Q: The target is a polymer-forming cytoskeletal protein from Methanomicrobiaceae.

Target sequence: MKVFRDGNTFIAPAGSYFEGNVKINGDFVVPPLTHFWGVLDVAGNLELGPRSSVKSRVLCRNAVIGPHTEINGPLRASGDVTICDSAKIKTIEAAGDVILRPGVETGDVKSEGTIYVYGKVKSGKLFGRQVKVLRDPIQNPNPVSEDPRVPLRKDRSSSL

Starting binder: DEDEDIPITEEELEALIDMIDRLGRRLLRAVRGNPELEREARRIFREFQRARRGDRRDRRRFFRFFLRIFDRFVRIFARLNQ

Here is the predicted structure of the unmutated complex.
Amino acid sequence: MKVFRDGNTFIAPAGSYFEGNVKINGDFVVPPLTHFWGVLDVAGNLELGPRSSVKSRVLCRNAVIGPHTEINGPLRASGDVTICDSAKIKTIEAAGDVILRPGVETGDVKSEGTIYVYGKVKSGKLFGRQVKVLRDPIQNPNPVSEDPRVPLRKDRSSSL
Amino acid sequence: DEDEDIPITEEELEALIDMIDRLGRRLLRAVRGNPELEREARRIFREFQRARRGDRRDRRRFFRFFLRIFDRFVRIFARLNQ
Repeated sequence: MKVFRDGNTFIAPAGSYFEGNVKINGDFVVPPLTHFWGVLDVAGNLELGPRSSVKSRVLCRNAVIGPHTEINGPLRASGDVTICDSAKIKTIEAAGDVILRPGVETGDVKSEGTIYVYGKVKSGKLFGRQVKVLRDPIQNPNPVSEDPRVPLRKDRSSSL
Repeated sequence: DEDEDIPITEEELEALIDMIDRLGRRLLRAVRGNPELEREARRIFREFQRARRGDRRDRRRFFRFFLRIFDRFVRIFARLNQ
């Protein structure tokens, strides 16, 4: 296993496959197309890049789980969780808020805070202090939420 | 056109761009005090910023290009830790 370090932040190299359990004693930045066959245990914040996968459970503080990722076990966060578009997660437990972007498929979601559901999501039961169903800001150019934890895509960002 | 390859989506490309932007800004702070690495990091960061404003029709080509930018940043981080 080879990761790069900058202070309290660890960075996986592109195109990595990790066959065993991975434990990171800090924050972890994971590029796209990175695959973990064991447990991913992150003491700090996790950024999981697009199309990455984890075959087992994920432990972390805060998480940003990229589009089209797959976590085949429970995601347990001691903070906030954002699940980006079309990610597939077995189950989610968070001590903070949970944001589910359009196309997400998950089992049961437990949050000690608010669960935000943006657009069409396939889920099991949602257990939170509140469950708020919101319009997808991308499909509605006048977004209702200004929550910085919810990534907003630019309107007409194309230079075509 | 490859039947078994899933095309890169706009969401995937934007997520990678956002990750690279955050990583690049962190790198620029980390290389302060090292003129050679600072110059190299700034050149790569400018190249990245110019590219993200370009035409994105060929998302797979742009995705691969941005992955290379990611790797170039990571190589500078590796040199800082020597």

All structures and binding outcomes here are computed predictions, not measurements. What happens with alanine in place of Glu11, in the binder's first helix?

A: The modelled interface improves, and this candidate becomes the incumbent. Alanine still touches the target's Pro67 and Asp85, giving up a salt bridge to its Arg153 but removing a negative charge beside Asp85. Reduced repulsion may contribute.

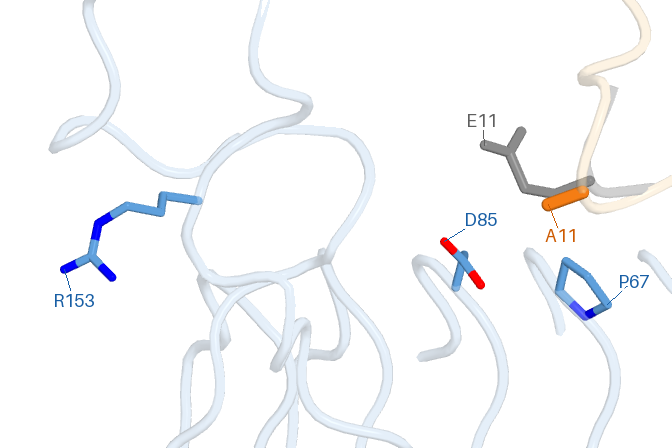
Alanine in place of Glu11 near target Pro67, Asp85 and Arg153, with the old side chain gray, the new one orange and target residues blue. In every panel, a dashed line is a polar contact in that particular model; the discussion ignores those that don't recur across predictions.

Q: What about glutamate in place of Ile6, in the opening loop, with valine in place of Ala30, in the first helix?

A: The prediction hardly moves, so the incumbent stays. Glutamate only grazes target Arg51, against which isoleucine rests, while either residue at position 30 just brushes target Asp6.

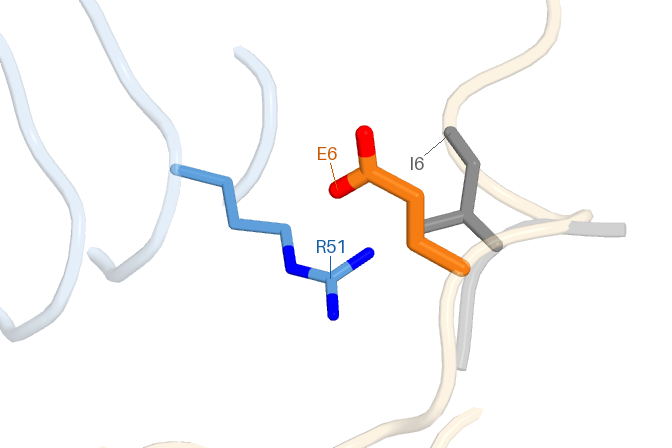
Glutamate in place of Ile6, beside target Arg51.

Q: And valine in place of Met19 with histidine in place of Arg26, both in the first helix?

A: The pair is expected to hurt severely and is dropped. In the incumbent, Met19 lies against target Val29, Val30 and Glu47, and Arg26 against target Thr9. Shorter side chains may fail to reach them, but this candidate cannot be placed reliably on the target, and neither mutation can be singled out.

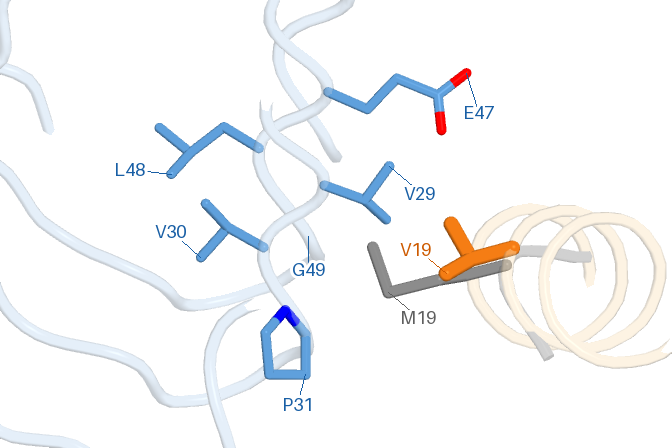
Valine in place of Met19, with target Val29, Val30 and Glu47.

Q: How does tyrosine in place of Phe70, in the third helix, fare?

A: It is expected to help and is carried forward. Phenylalanine contacts target Ile11, Val29 and Pro31; tyrosine keeps Pro31, trades the others for Pro13 and hydrogen-bonds to the target backbone at Ala12. The hydroxyl plausibly anchors the ring. Binder Arg26 and Val74 also gain contacts with target Asp6 and Pro13, respectively.

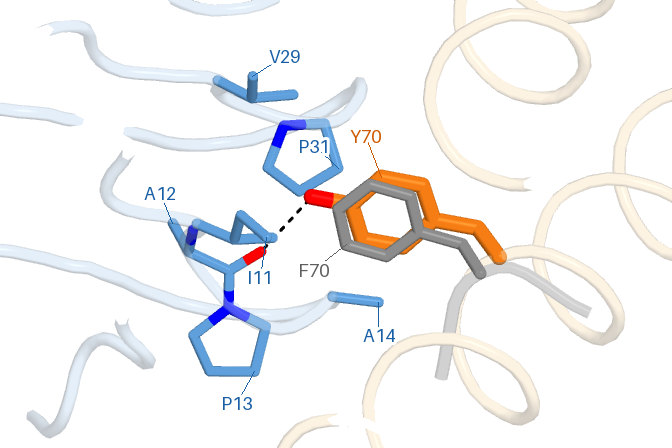
Tyrosine in place of Phe70, among target Ile11, Ala12, Pro13, Val29 and Pro31.

Q: What does proline in place of the binder's Ala11 do?

A: It makes no appreciable predicted difference, so alanine remains. Both touch target Pro67 and Asp85. Proline often disrupts helices, but is probably tolerated this near the start of one.

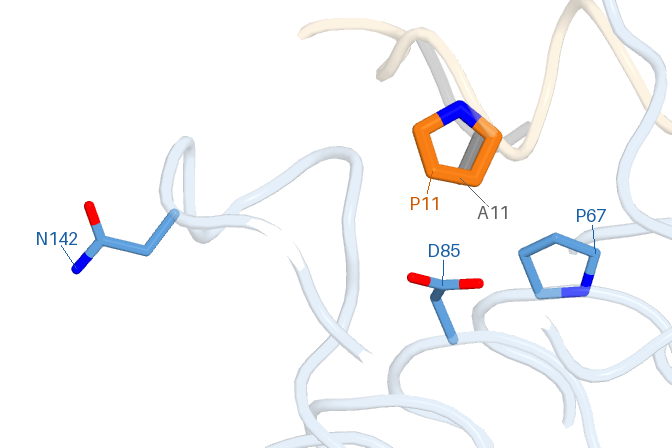
Proline in place of Ala11, near target Pro67 and Asp85.

Q: And leucine in place of Ile8, in the opening loop?

A: The modelled interface deteriorates, and isoleucine stays. Leucine leans on target Arg51, which isoleucine scarcely reaches. Binder Phe63 also gains contact with target Leu33, and binder Asp71 a hydrogen bond to the target backbone at Ala14. These added contacts do not explain the decline.

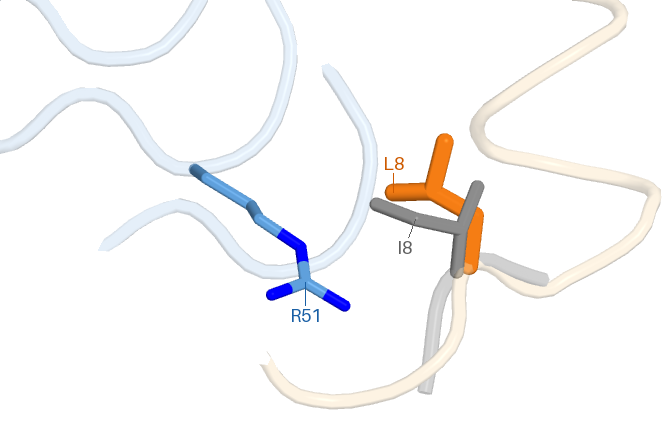
Leucine in place of Ile8, beside target Arg51.

Q: What comes of methionine in place of Ile6, plus asparagine in place of Asp18 in the first helix?

A: Predicted binding is about the same, and neither is kept. Methionine rests against target Arg51, whereas the incumbent holds that residue through a hydrogen bond from its Ile6 backbone. Position 18 has no consistent target contact either way.

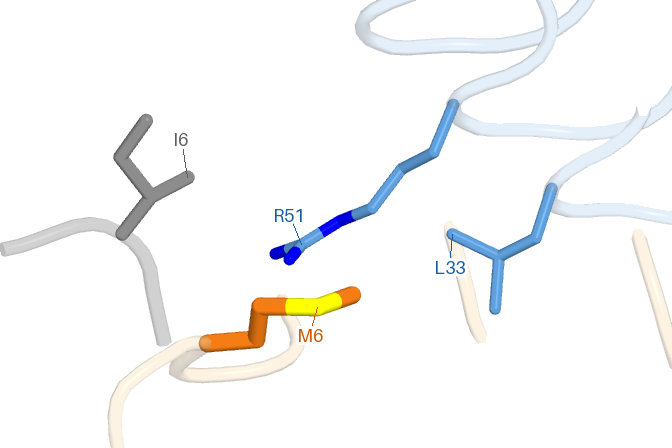
Methionine in place of Ile6 near target Leu33 and Arg51, with the old binder overlaid on the new pose.

Q: Suppose the first helix takes glutamate in place of Ala11 and aspartate in place of Glu12?

A: The modelled interface holds level, leaving the incumbent in place. Aspartate keeps the salt bridge to target Arg51 and the hydrogen bond to target His68, but packs less widely, and binder Ile6 loses its backbone bond. Glutamate again sits near target Asp85, so any cost of that repulsion seems to depend on context.

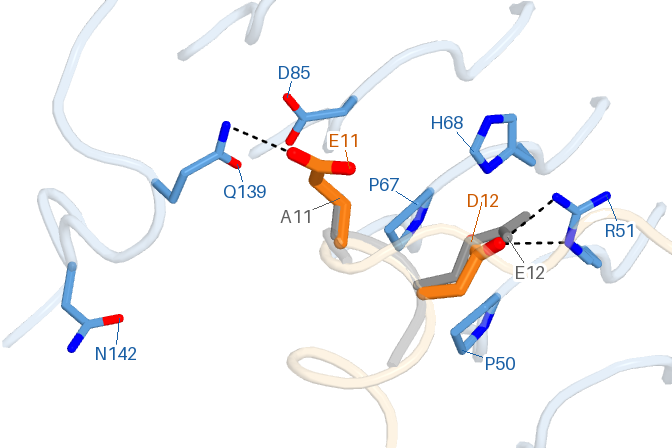
Aspartate in place of Glu12 and glutamate in place of Ala11, with target Pro50, Arg51, Pro67, His68 and Asp85.

Q: What about aspartate in place of Arg56, in a binder loop?

A: No real effect is expected, and arginine stays. Neither residue engages the target steadily, which probably explains why reversing the charge matters so little.

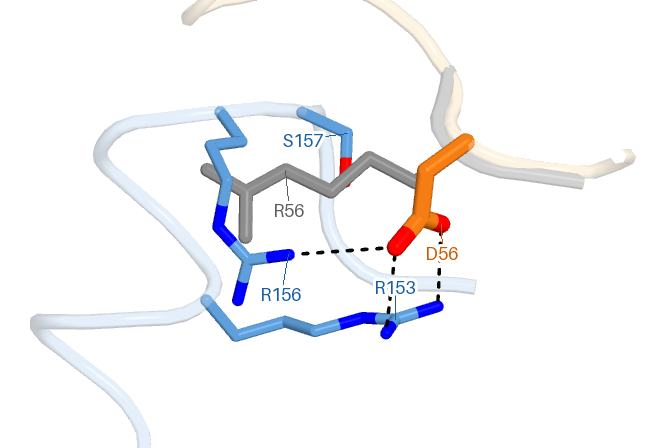
Aspartate in place of Arg56, with target Arg153, Arg156 and Ser157 and the old binder overlaid on the new pose.

Q: And leucine in place of Glu10, in the first helix, with tryptophan in place of Tyr70?

A: This candidate is predicted to match the incumbent and is set aside. Position 10 makes no lasting target contact. Tryptophan keeps the bond to target Ala12 and lies against target Ile11, Val29 and Pro31. Other shifts may cancel out: binder Asp71 engages target Ala14, for example, while binder Met19 leaves target Val29 and Val30 for Gly49.

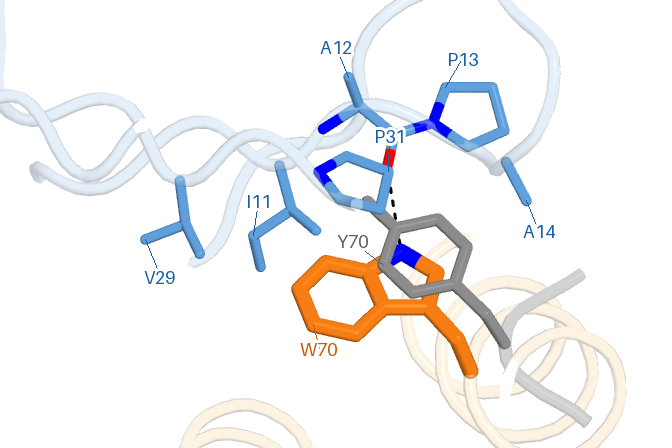
Tryptophan in place of Tyr70, among target Ile11, Ala12, Pro13, Val29 and Pro31.

Q: How about glutamine in place of Pro7, in the opening loop, with leucine in place of Phe63, in the third helix?

A: The modelled interface deteriorates sharply, so both are discarded. Position 7 retains its backbone hydrogen bond to target Arg51, but leucine loses phenylalanine's contact with target Pro32. Lost ring packing, a floppier loop without proline, or both could be responsible.

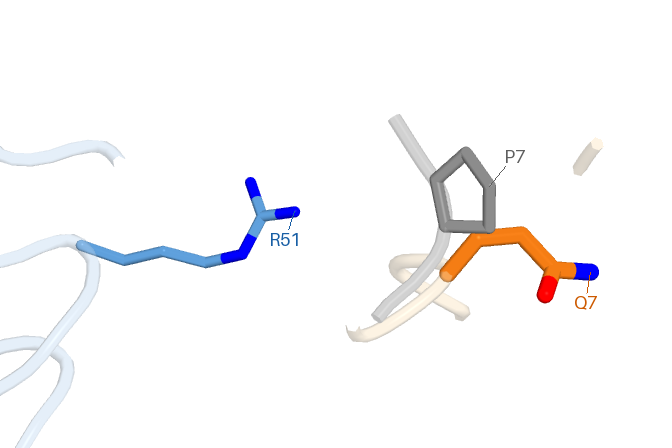
Glutamine in place of Pro7, beside target Arg51.

Q: What follows from leucine in place of Asn81, at the end of the third helix?

A: It is expected to hurt and is not adopted. Asparagine hydrogen-bonds to the target backbone at Arg5. Leucine's side chain cannot, and finds no stable contact instead, probably leaving this end less well secured.

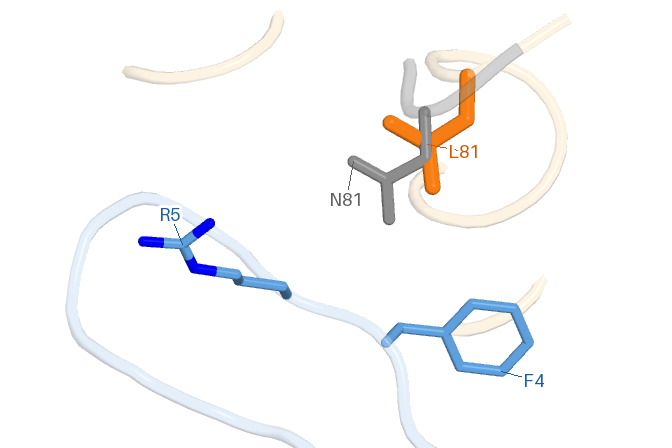
Leucine in place of Asn81, near target Phe4 and Arg5.

Q: And phenylalanine in place of Ala15, in the first helix, with glutamine in place of Asp71, in the third?

A: Together they improve the modelled interface and join the incumbent. Alanine reaches only target Pro50 and Pro67; phenylalanine adds the target's Glu47, Leu48, Gly49, Val64, Gly66 and Cys84, apparently filling spare room. Glutamine rests on target Ala14 and hydrogen-bonds to its backbone, where the shorter aspartate hardly touches. Either mutation, or both, could supply the gain.

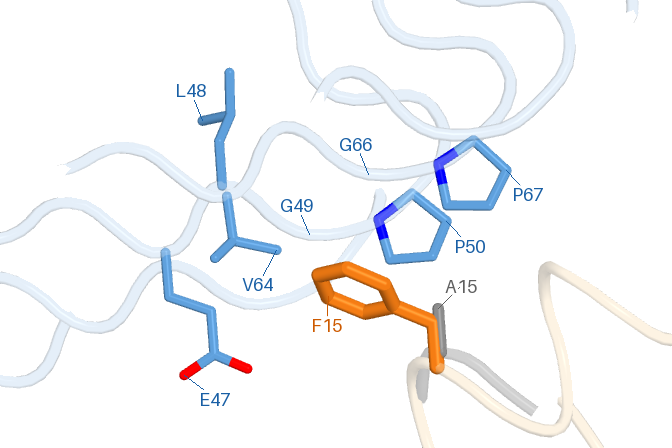
Phenylalanine in place of Ala15, among target Glu47, Leu48, Gly49, Pro50, Val64, Gly66 and Pro67.

Q: What does leucine in place of Glu14, in the first helix, do?

A: The prediction is essentially unchanged, so glutamate remains. Neither side chain holds a steady target contact. Elsewhere, binder Arg26 gains a hydrogen bond to the target backbone at Asp6, and binder Phe15 loses touch with target Gly49.

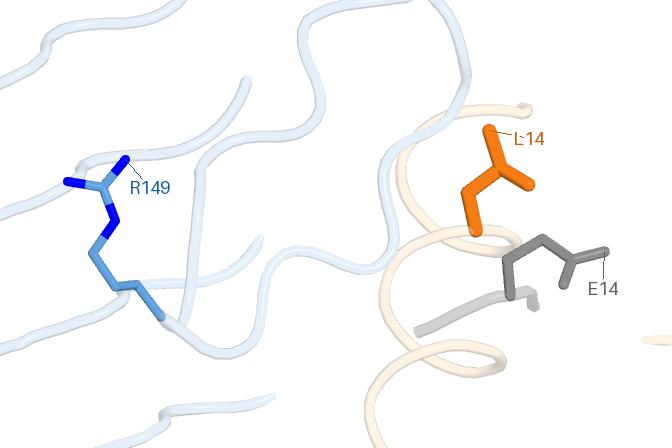
Leucine in place of Glu14, with target Arg149.

Q: And glutamate in place of Arg26, with isoleucine in place of Leu67 in the third helix?

A: This combination is expected to hurt, and the incumbent stands. Arginine forms a salt bridge with target Asp6 and a hydrogen bond with target Thr9; glutamate loses both and brings like charges together. Isoleucine keeps target Pro32 but loses target Ala14. The charge reversal is a plausible cause, though it is not isolated.

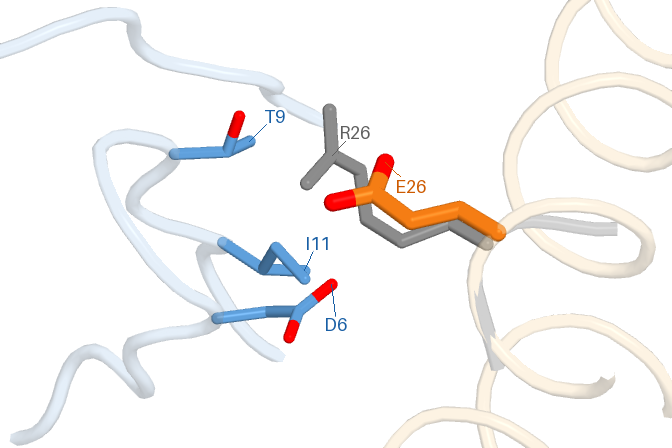
Glutamate in place of Arg26, near target Asp6, Thr9 and Ile11.

Q: Which design comes out best overall?

A: The one with alanine in place of Glu11, phenylalanine in place of Ala15, tyrosine in place of Phe70 and glutamine in place of Asp71. Its interface is confidently modelled and predicted to be far better than the starting one.

Final binder: DEDEDIPITEAELEFLIDMIDRLGRRLLRAVRGNPELEREARRIFREFQRARRGDRRDRRRFFRFFLRIYQRFVRIFARLNQ

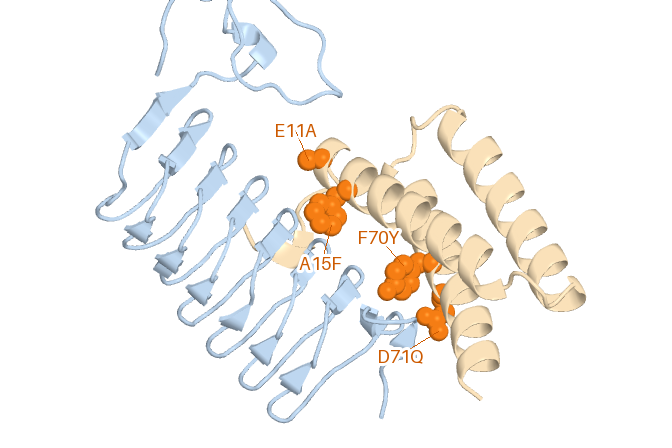
The final complex, with the target pale blue, the binder pale orange and side chains that differ from the start as orange spheres.

Q: What does this target want from a binder?

A: The predictions favor nonpolar packing from two helices, supported by polar anchors. On the first helix, that means small, uncharged Ala11 beside target Asp85, aromatic Phe15 by target Pro50 and Pro67, and long Met19 over target Val29 and Val30. Around them, binder Glu12, Arg22 and Arg26 complement the charges of target Arg51, Glu47 and Asp6, respectively.

On the third helix, they favor a hydrogen-bonding aromatic at position 70, with Phe63 and Leu67 covering target Pro32. The amides of Gln71 and Asn81 reach the target backbone, while the opening loop holds target Arg51 through its own backbone.

Mutations away from the contact surface offer little. The predictions argue against leucine at binder positions 8 or 81 and, with the caution that these mutations come in pairs, against shortening Met19, removing Arg26's positive charge, or replacing Pro7 and Phe63.